Biochemist: The target is bacterial [ribosomal protein bS18]-alanine N-acetyltransferase.

Target sequence: MKEGDLPYILEIENVSFPNPWHEITFRGEIYNQPISYPFVIIFKPQKKIIGYLVFWQIKERMQINNIAIHPDYRRMGIAEAVLHQVLSEVRMGEIKFVTLEVRPSNIAARTLYNKLGFDVLGIKENYYHDPPEPALVMGKKL

Starting minibinder: MEVFTEEEAERIADERGSVLFAVVEIEVDGEPEVVLLLTVPRSPRQRRRLRRRWRRRFRRLRR

A model of the two together, with the target as the first chain:
Amino acid sequence: MKEGDLPYILEIENVSFPNPWHEITFRGEIYNQPISYPFVIIFKPQKKIIGYLVFWQIKERMQINNIAIHPDYRRMGIAEAVLHQVLSEVRMGEIKFVTLEVRPSNIAARTLYNKLGFDVLGIKENYYHDPPEPALVMGKKL
Amino acid sequence: MEVFTEEEAERIADERGSVLFAVVEIEVDGEPEVVLLLTVPRSPRQRRRLRRRWRRRFRRLRR
Repeated sequence: MKEGDLPYILEIENVSFPNPWHEITFRGEIYNQPISYPFVIIFKPQKKIIGYLVFWQIKERMQINNIAIHPDYRRMGIAEAVLHQVLSEVRMGEIKFVTLEVRPSNIAARTLYNKLGFDVLGIKENYYHDPPEPALVMGKKL
Repeated sequence: MEVFTEEEAERIADERGSVLFAVVEIEVDGEPEVVLLLTVPRSPRQRRRLRRRWRRRFRRLRR
């Protein structure tokens, strides 16, 4: 992910989430090294940005902060295939645990994470805003 | 399906001034397709480490 990608990323972000990240948040991830790993997902045939993934690595822990796929490319198993490959890559390193937060109302994301072997670990009250929701904390040992 | 090589994937990343993290095989309407995960350039040491990690993965794509 580079600064020049941000217009395309924000188009996807703004139609993907009830309270989308702002440009400044994505710029923060681009420059938060060595912790942040901001990726773009390129559809090879058209060399087009069709999604993104942002995760943090702190020692043996990984936290998925954001993932989205462009609406026209959803229901093709892309997010599942991408995360499956990423988890396969990071488990060969030092990462042993992966966590994330998700809105309880985001059934598609919860279904995806269940398929990938994530379990609910807990709840963070008053976590999300506009609209307000708790966060489900999900995790997976690698 | 041998639609690409690891050199082609690295070339696409380099053209964007990016580092290749992964190549992911998907299926679109019964046809094999590929997505690439690209990240920001890091220190030369970090960039070399990321490239080494995925090169071991993509040797099988030639078969």

Every structure and binding outcome here is computed, not measured.

Is p.Leu37Tyr + p.Arg42Leu predicted to improve on the starting binder?

Structural biologist: No, it's a large step backward. Originally, binder Leu37 nestles against target Phe39, Ile41 and Val82, while binder Arg42 hydrogen-bonds to the target's Ser36 backbone. The variant cannot be placed reliably. Crowding or a lost bond could be responsible, but this step doesn't separate the swaps.

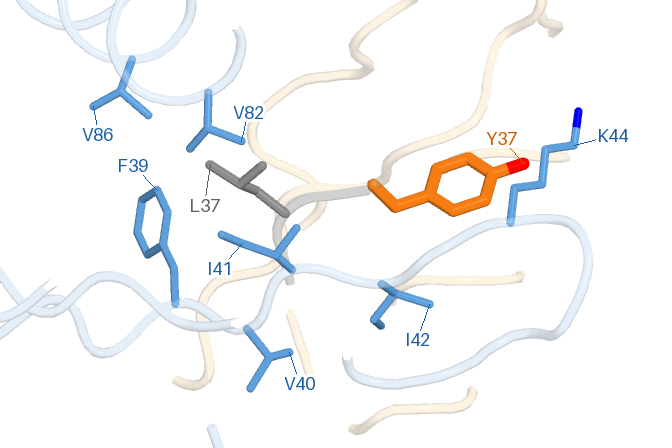
The p.Leu37Tyr swap, old side chain gray and new orange, with target residues including Phe39, Ile41 and Val82 in blue. Only one of the repeated predictions is pictured each time, with dashes for its possible hydrogen bonds; the description keeps to bonds found in a majority of the models.

Biochemist: Is p.Ala22Thr + p.Leu37Trp a weaker or stronger partner?

Structural biologist: Much weaker, by prediction. Binder Ala22 only grazes target Gln85, whereas Leu37 occupies a hydrophobic patch. No dependable arrangement emerges. Tryptophan may be too bulky, though threonine could contribute. The start remains the parent.

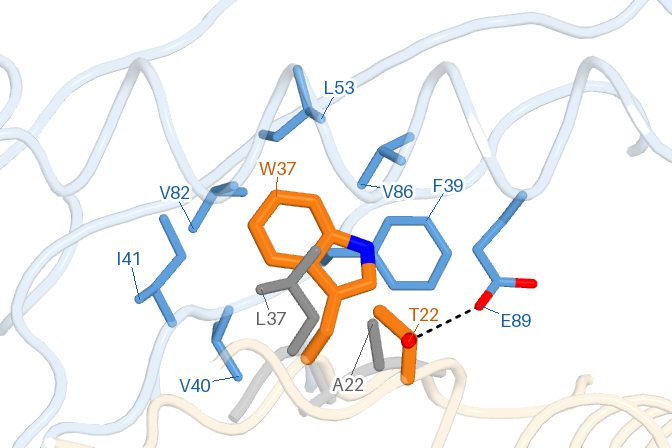
The p.Ala22Thr + p.Leu37Trp swaps, with target Phe39, Ile41 and Val82.

Biochemist: Is p.Gly17Trp predicted to improve on the parent?

Structural biologist: No, they're roughly equal. This binder loop glycine brushes target Lys2, and tryptophan finds no lasting partner, so its large ring apparently adds nothing.

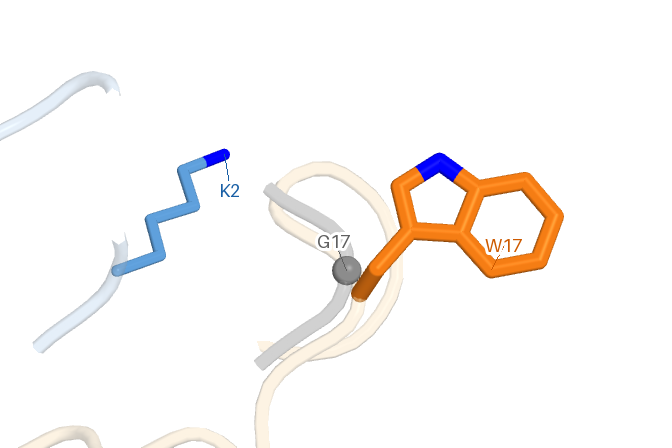
The p.Gly17Trp swap, with target Lys2.

Biochemist: Would p.Glu15Arg compromise the binder's hold?

Structural biologist: Unlikely; the predicted hold stays about the same. The binder's first helix trades a salt bridge with target Lys47 for neighboring positive charges. That pairing seems to matter little, perhaps because water screens it.

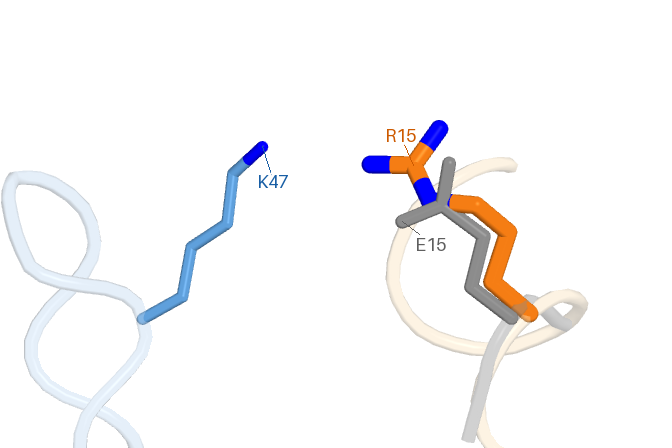
The p.Glu15Arg swap, with target Lys47.

Biochemist: Which way does affinity move with p.Phe21Trp + p.Thr39Ile?

Structural biologist: Sharply upward in the predictions, making this the parent. On the binder's first strand, Trp21 keeps phenylalanine's contacts with target Phe39, Val86 and Glu89 and also reaches Val90. On its second, Ile39 gives up threonine's hydrogen bond to the target's Pro38 backbone and lies against Tyr37, Pro38 and Phe39. Both plausibly bury more hydrophobic surface, though neither can be credited alone.

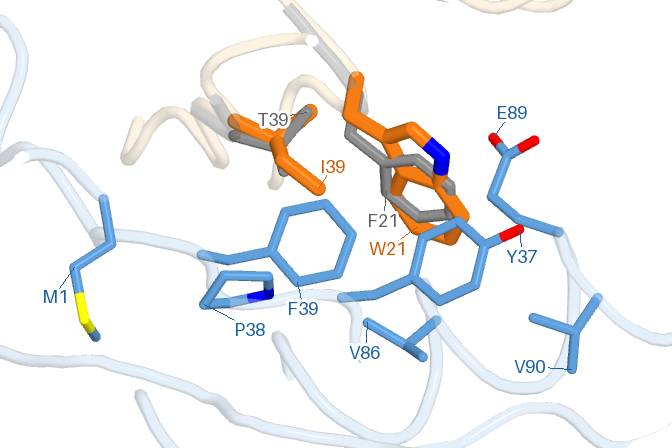
The p.Phe21Trp + p.Thr39Ile swaps, with target Tyr37, Phe39, Val86 and Val90.

Biochemist: Is p.Val35Lys an improvement over this parent?

Structural biologist: No, a major predicted setback. Val35, on the binder's second strand, rests against target Ile41, Ile42 and Phe43. With lysine, the complex becomes uncertain, probably because burying a charge among hydrophobic groups is costly.

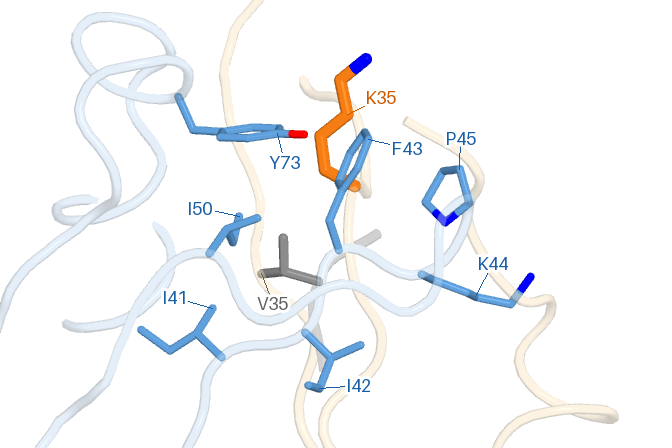
The p.Val35Lys variant overlaid on the parent's pose, with target Ile41, Ile42 and Phe43.

Biochemist: Does p.Arg42Ala make a weaker or stronger partner?

Structural biologist: Far weaker, as modelled. From a binder loop, the parent's Arg42 hydrogen-bonds to the backbone of target Glu29, Gln33 and Ser36. Alanine's methyl cannot do that, which may explain why no convincing placement remains.

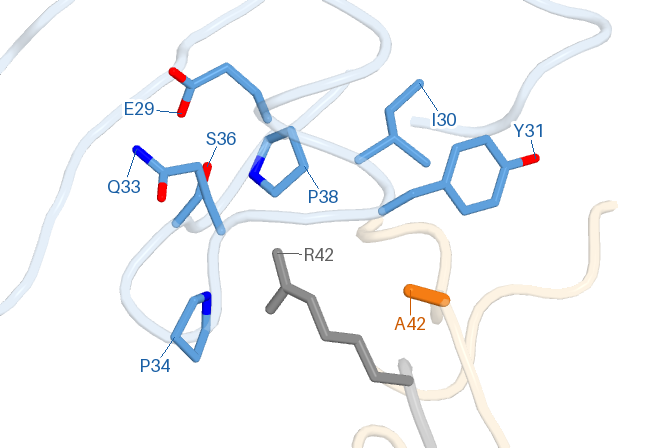
The p.Arg42Ala swap, with target Glu29, Gln33 and Ser36.

Biochemist: Do the predictions put p.Arg16Gly ahead of the parent?

Structural biologist: No, far behind. Binder Arg16 forms a salt bridge with target Asp5, touches Ile49 and makes a backbone hydrogen bond to Lys2. Glycine merely skims that lysine, and its flexibility may also loosen the binder's first helix.

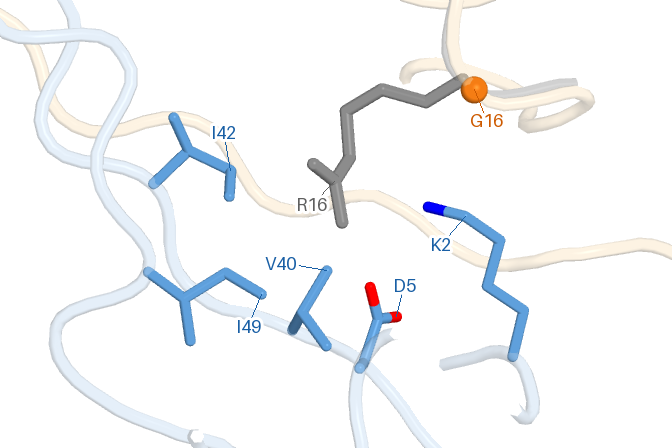
The p.Arg16Gly swap, with target Lys2, Asp5 and Ile49.

Biochemist: Would p.Arg42Ser compromise the hold?

Structural biologist: Yes, severely, the predictions say. The binder again has no trustworthy position. Serine can donate a hydrogen bond, but is presumably too short to span the target backbone sites that arginine reaches.

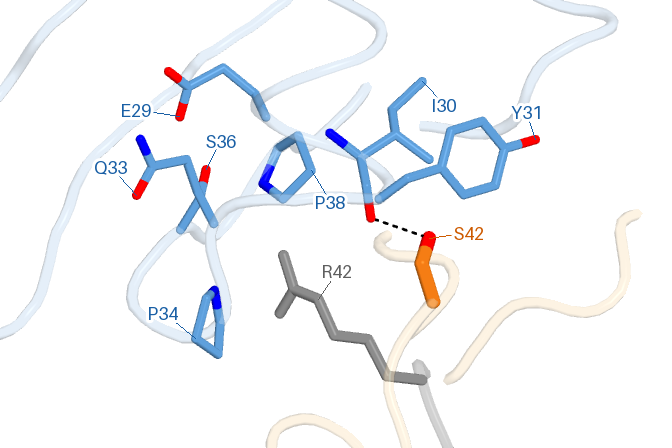
The p.Arg42Ser swap, with target Glu29, Gln33 and Ser36.

Biochemist: Where does affinity go with p.Val23His?

Structural biologist: Predicted affinity stays about level. At this position on the binder's first strand, both residues scarcely reach target Gln85, leaving little to gain or lose.

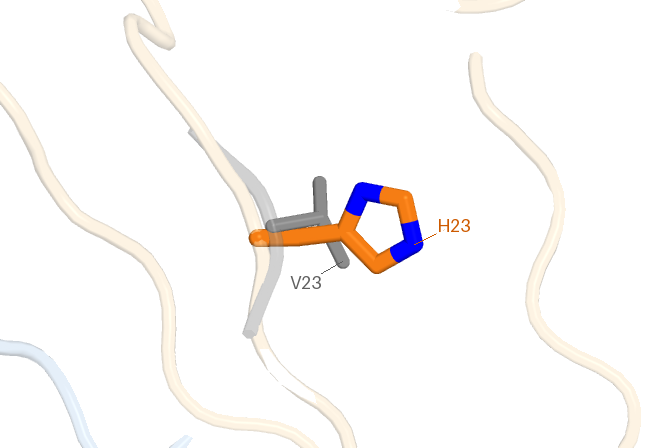
The p.Val23His swap, with no target residue close enough to draw.

Biochemist: Is p.Ile26Gln an improvement for binding?

Structural biologist: No, a large computed decline. Ile26, on the binder's first strand, contacts target Phe43 and Ile78. Glutamine instead hydrogen-bonds to the target's Met76 backbone, and binder Val35 loses touch with target Ile41 and Phe43. The polar bond seems poor compensation for that hydrophobic packing.

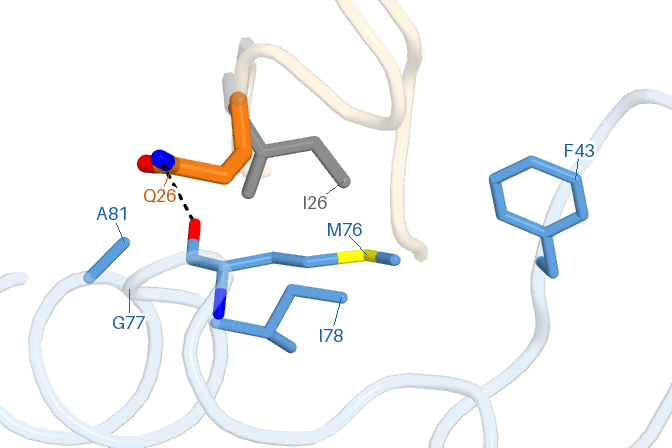
The p.Ile26Gln swap, with target Phe43, Met76 and Ile78.

Biochemist: Is p.Phe4Ile a weaker or stronger partner?

Structural biologist: Stronger, by prediction, and it becomes the parent. Phe4, in a loop near the binder's beginning, has no persistent contact in the outgoing parent. Isoleucine settles against target Lys44, perhaps fitting its hydrocarbon stem better.

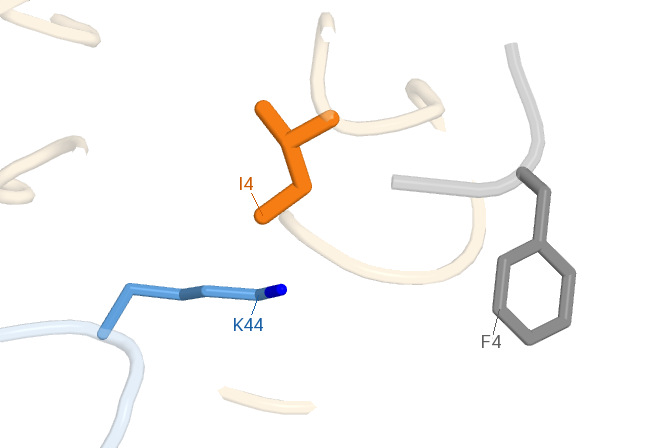
The p.Phe4Ile swap beside target Lys44, with the old binder overlaid on the new pose.

Biochemist: Is p.Leu20Pro predicted to improve on that?

Structural biologist: Yes, and it carries forward. Neither residue at this first-strand position steadily touches the target. Elsewhere, binder Glu15 gains a salt bridge with target Lys47, while binder Arg16 and Val35 lose contacts with target Lys2 and Ile42, respectively. These shifts don't clearly explain the gain.

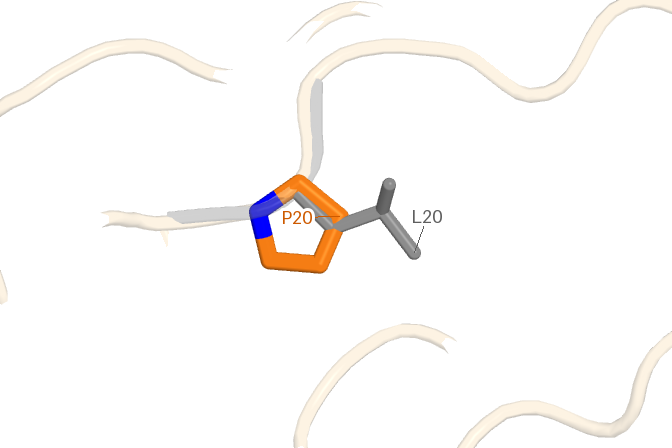
The p.Leu20Pro swap, with no target residue near enough to show.

Biochemist: Would p.Leu36Thr loosen the hold?

Structural biologist: Yes, it's expected to. Both residues make the backbone hydrogen bond joining the binder's second strand to target Ile42. However, binder Ile4 loses target Lys44 and binder Val40 loses target Met1, while other contacts form, so the cost may be indirect.

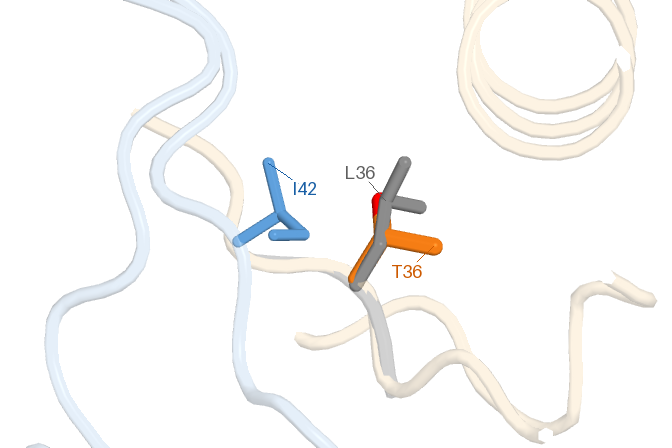
The p.Leu36Thr swap, with target Ile42.

Biochemist: Which direction does affinity take with p.Arg57Phe?

Structural biologist: It essentially stays put, as computed. Arg57, on the binder's second helix, forms a salt bridge with target Glu89; phenylalanine instead leans on target Gln85 and Glu89. Binder Arg60 takes up a bridge to that glutamate, possibly compensating.

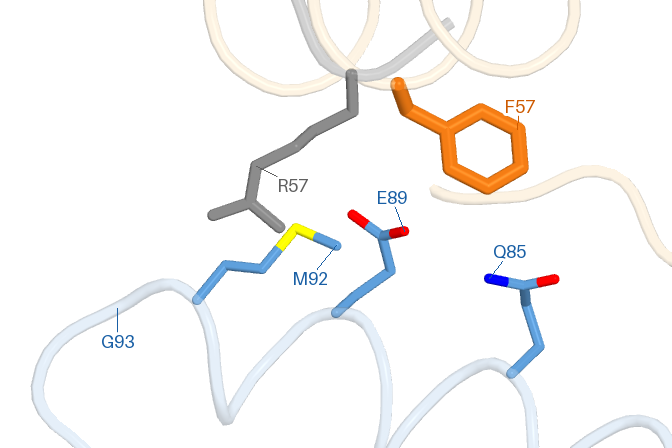
The p.Arg57Phe swap, with target Gln85, Glu89 and Met92.

Biochemist: Is p.Val35Trp + p.Leu38Asn an improvement?

Structural biologist: No, predicted binding is much worse. In the parent's second strand, Val35 meets target Ile41 and Phe43, while Leu38 pairs with the target's Val40 backbone and touches Ile42. The variant has no reliable docking. Excess bulk, added polarity or both could disrupt the strand pairing.

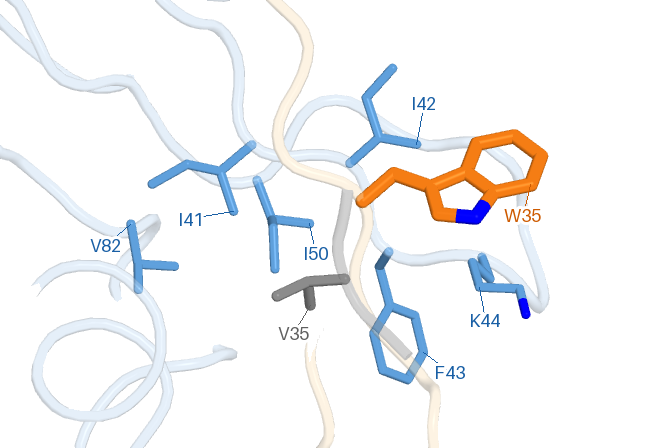
The p.Val35Trp swap, with target Ile41, Ile42 and Phe43.

Biochemist: Is p.Arg57Tyr weaker or stronger?

Structural biologist: Apparently neither, in the predictions. Tyrosine gives up the salt bridge but still touches target Glu89 and hydrogen-bonds to Gln85. Binder Arg60 again bridges to the glutamate, which may make Arg57 replaceable.

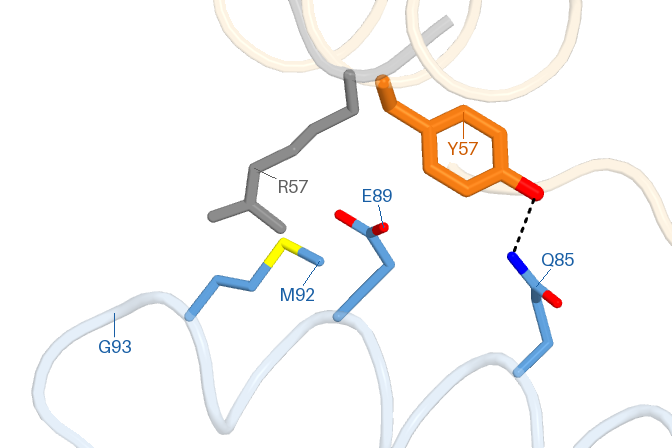
The p.Arg57Tyr swap, with target Gln85 and Glu89.

Biochemist: How does affinity move with p.Leu37Val?

Structural biologist: Steeply downward, as modelled. Valine retains target Phe39 and Val82 but no longer reaches Ile41, and binder Trp21 and Val35 lose contacts too. Alongside the aromatic replacements, which came with other swaps, this suggests a site sized for leucine.

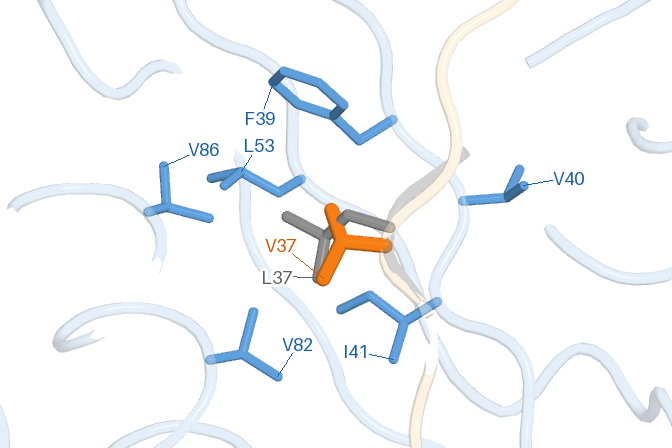
The p.Leu37Val swap, with target Phe39, Ile41 and Val82.

Biochemist: Which design ranks best overall?

Structural biologist: The one carrying p.Phe4Ile + p.Leu20Pro + p.Phe21Trp + p.Thr39Ile, predicted to bind far better than the start, with a confidently modelled interface.

Its sequence: MEVITEEEAERIADERGSVPWAVVEIEVDGEPEVVLLLIVPRSPRQRRRLRRRWRRRFRRLRR

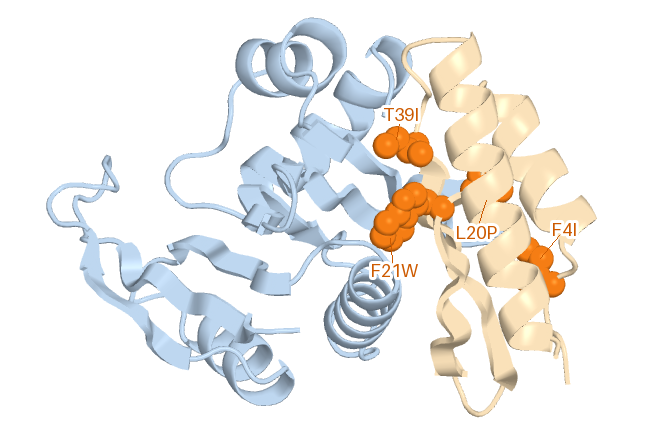
The final complex, target pale blue and binder pale orange, with side chains that differ from the start as orange spheres.

Biochemist: What does this target want from a binder?

Structural biologist: The predictions favor a strand whose Val34, Leu36 and Leu38 pair with the backbone of target Lys44, Ile42 and Val40, surrounded by well-fitted hydrophobic side chains. On the binder, those are Ile26, Val35, Leu37 and the combination of Trp21 and Ile39. They also favor binder Arg16 facing target Asp5, and binder Arg42 reaching the target's backbone. The binder's Ile4 and Pro20 help, the proline for unclear reasons, while positions 15, 17, 23 and 57 tolerate the swaps tried.

By the same predictions, avoid shortening binder Arg16, Arg42 or Leu37, putting polar residues at 26 or 36, or placing a charge at 35. Large aromatics at 35 or 37 also look risky, though that evidence comes only from paired swaps.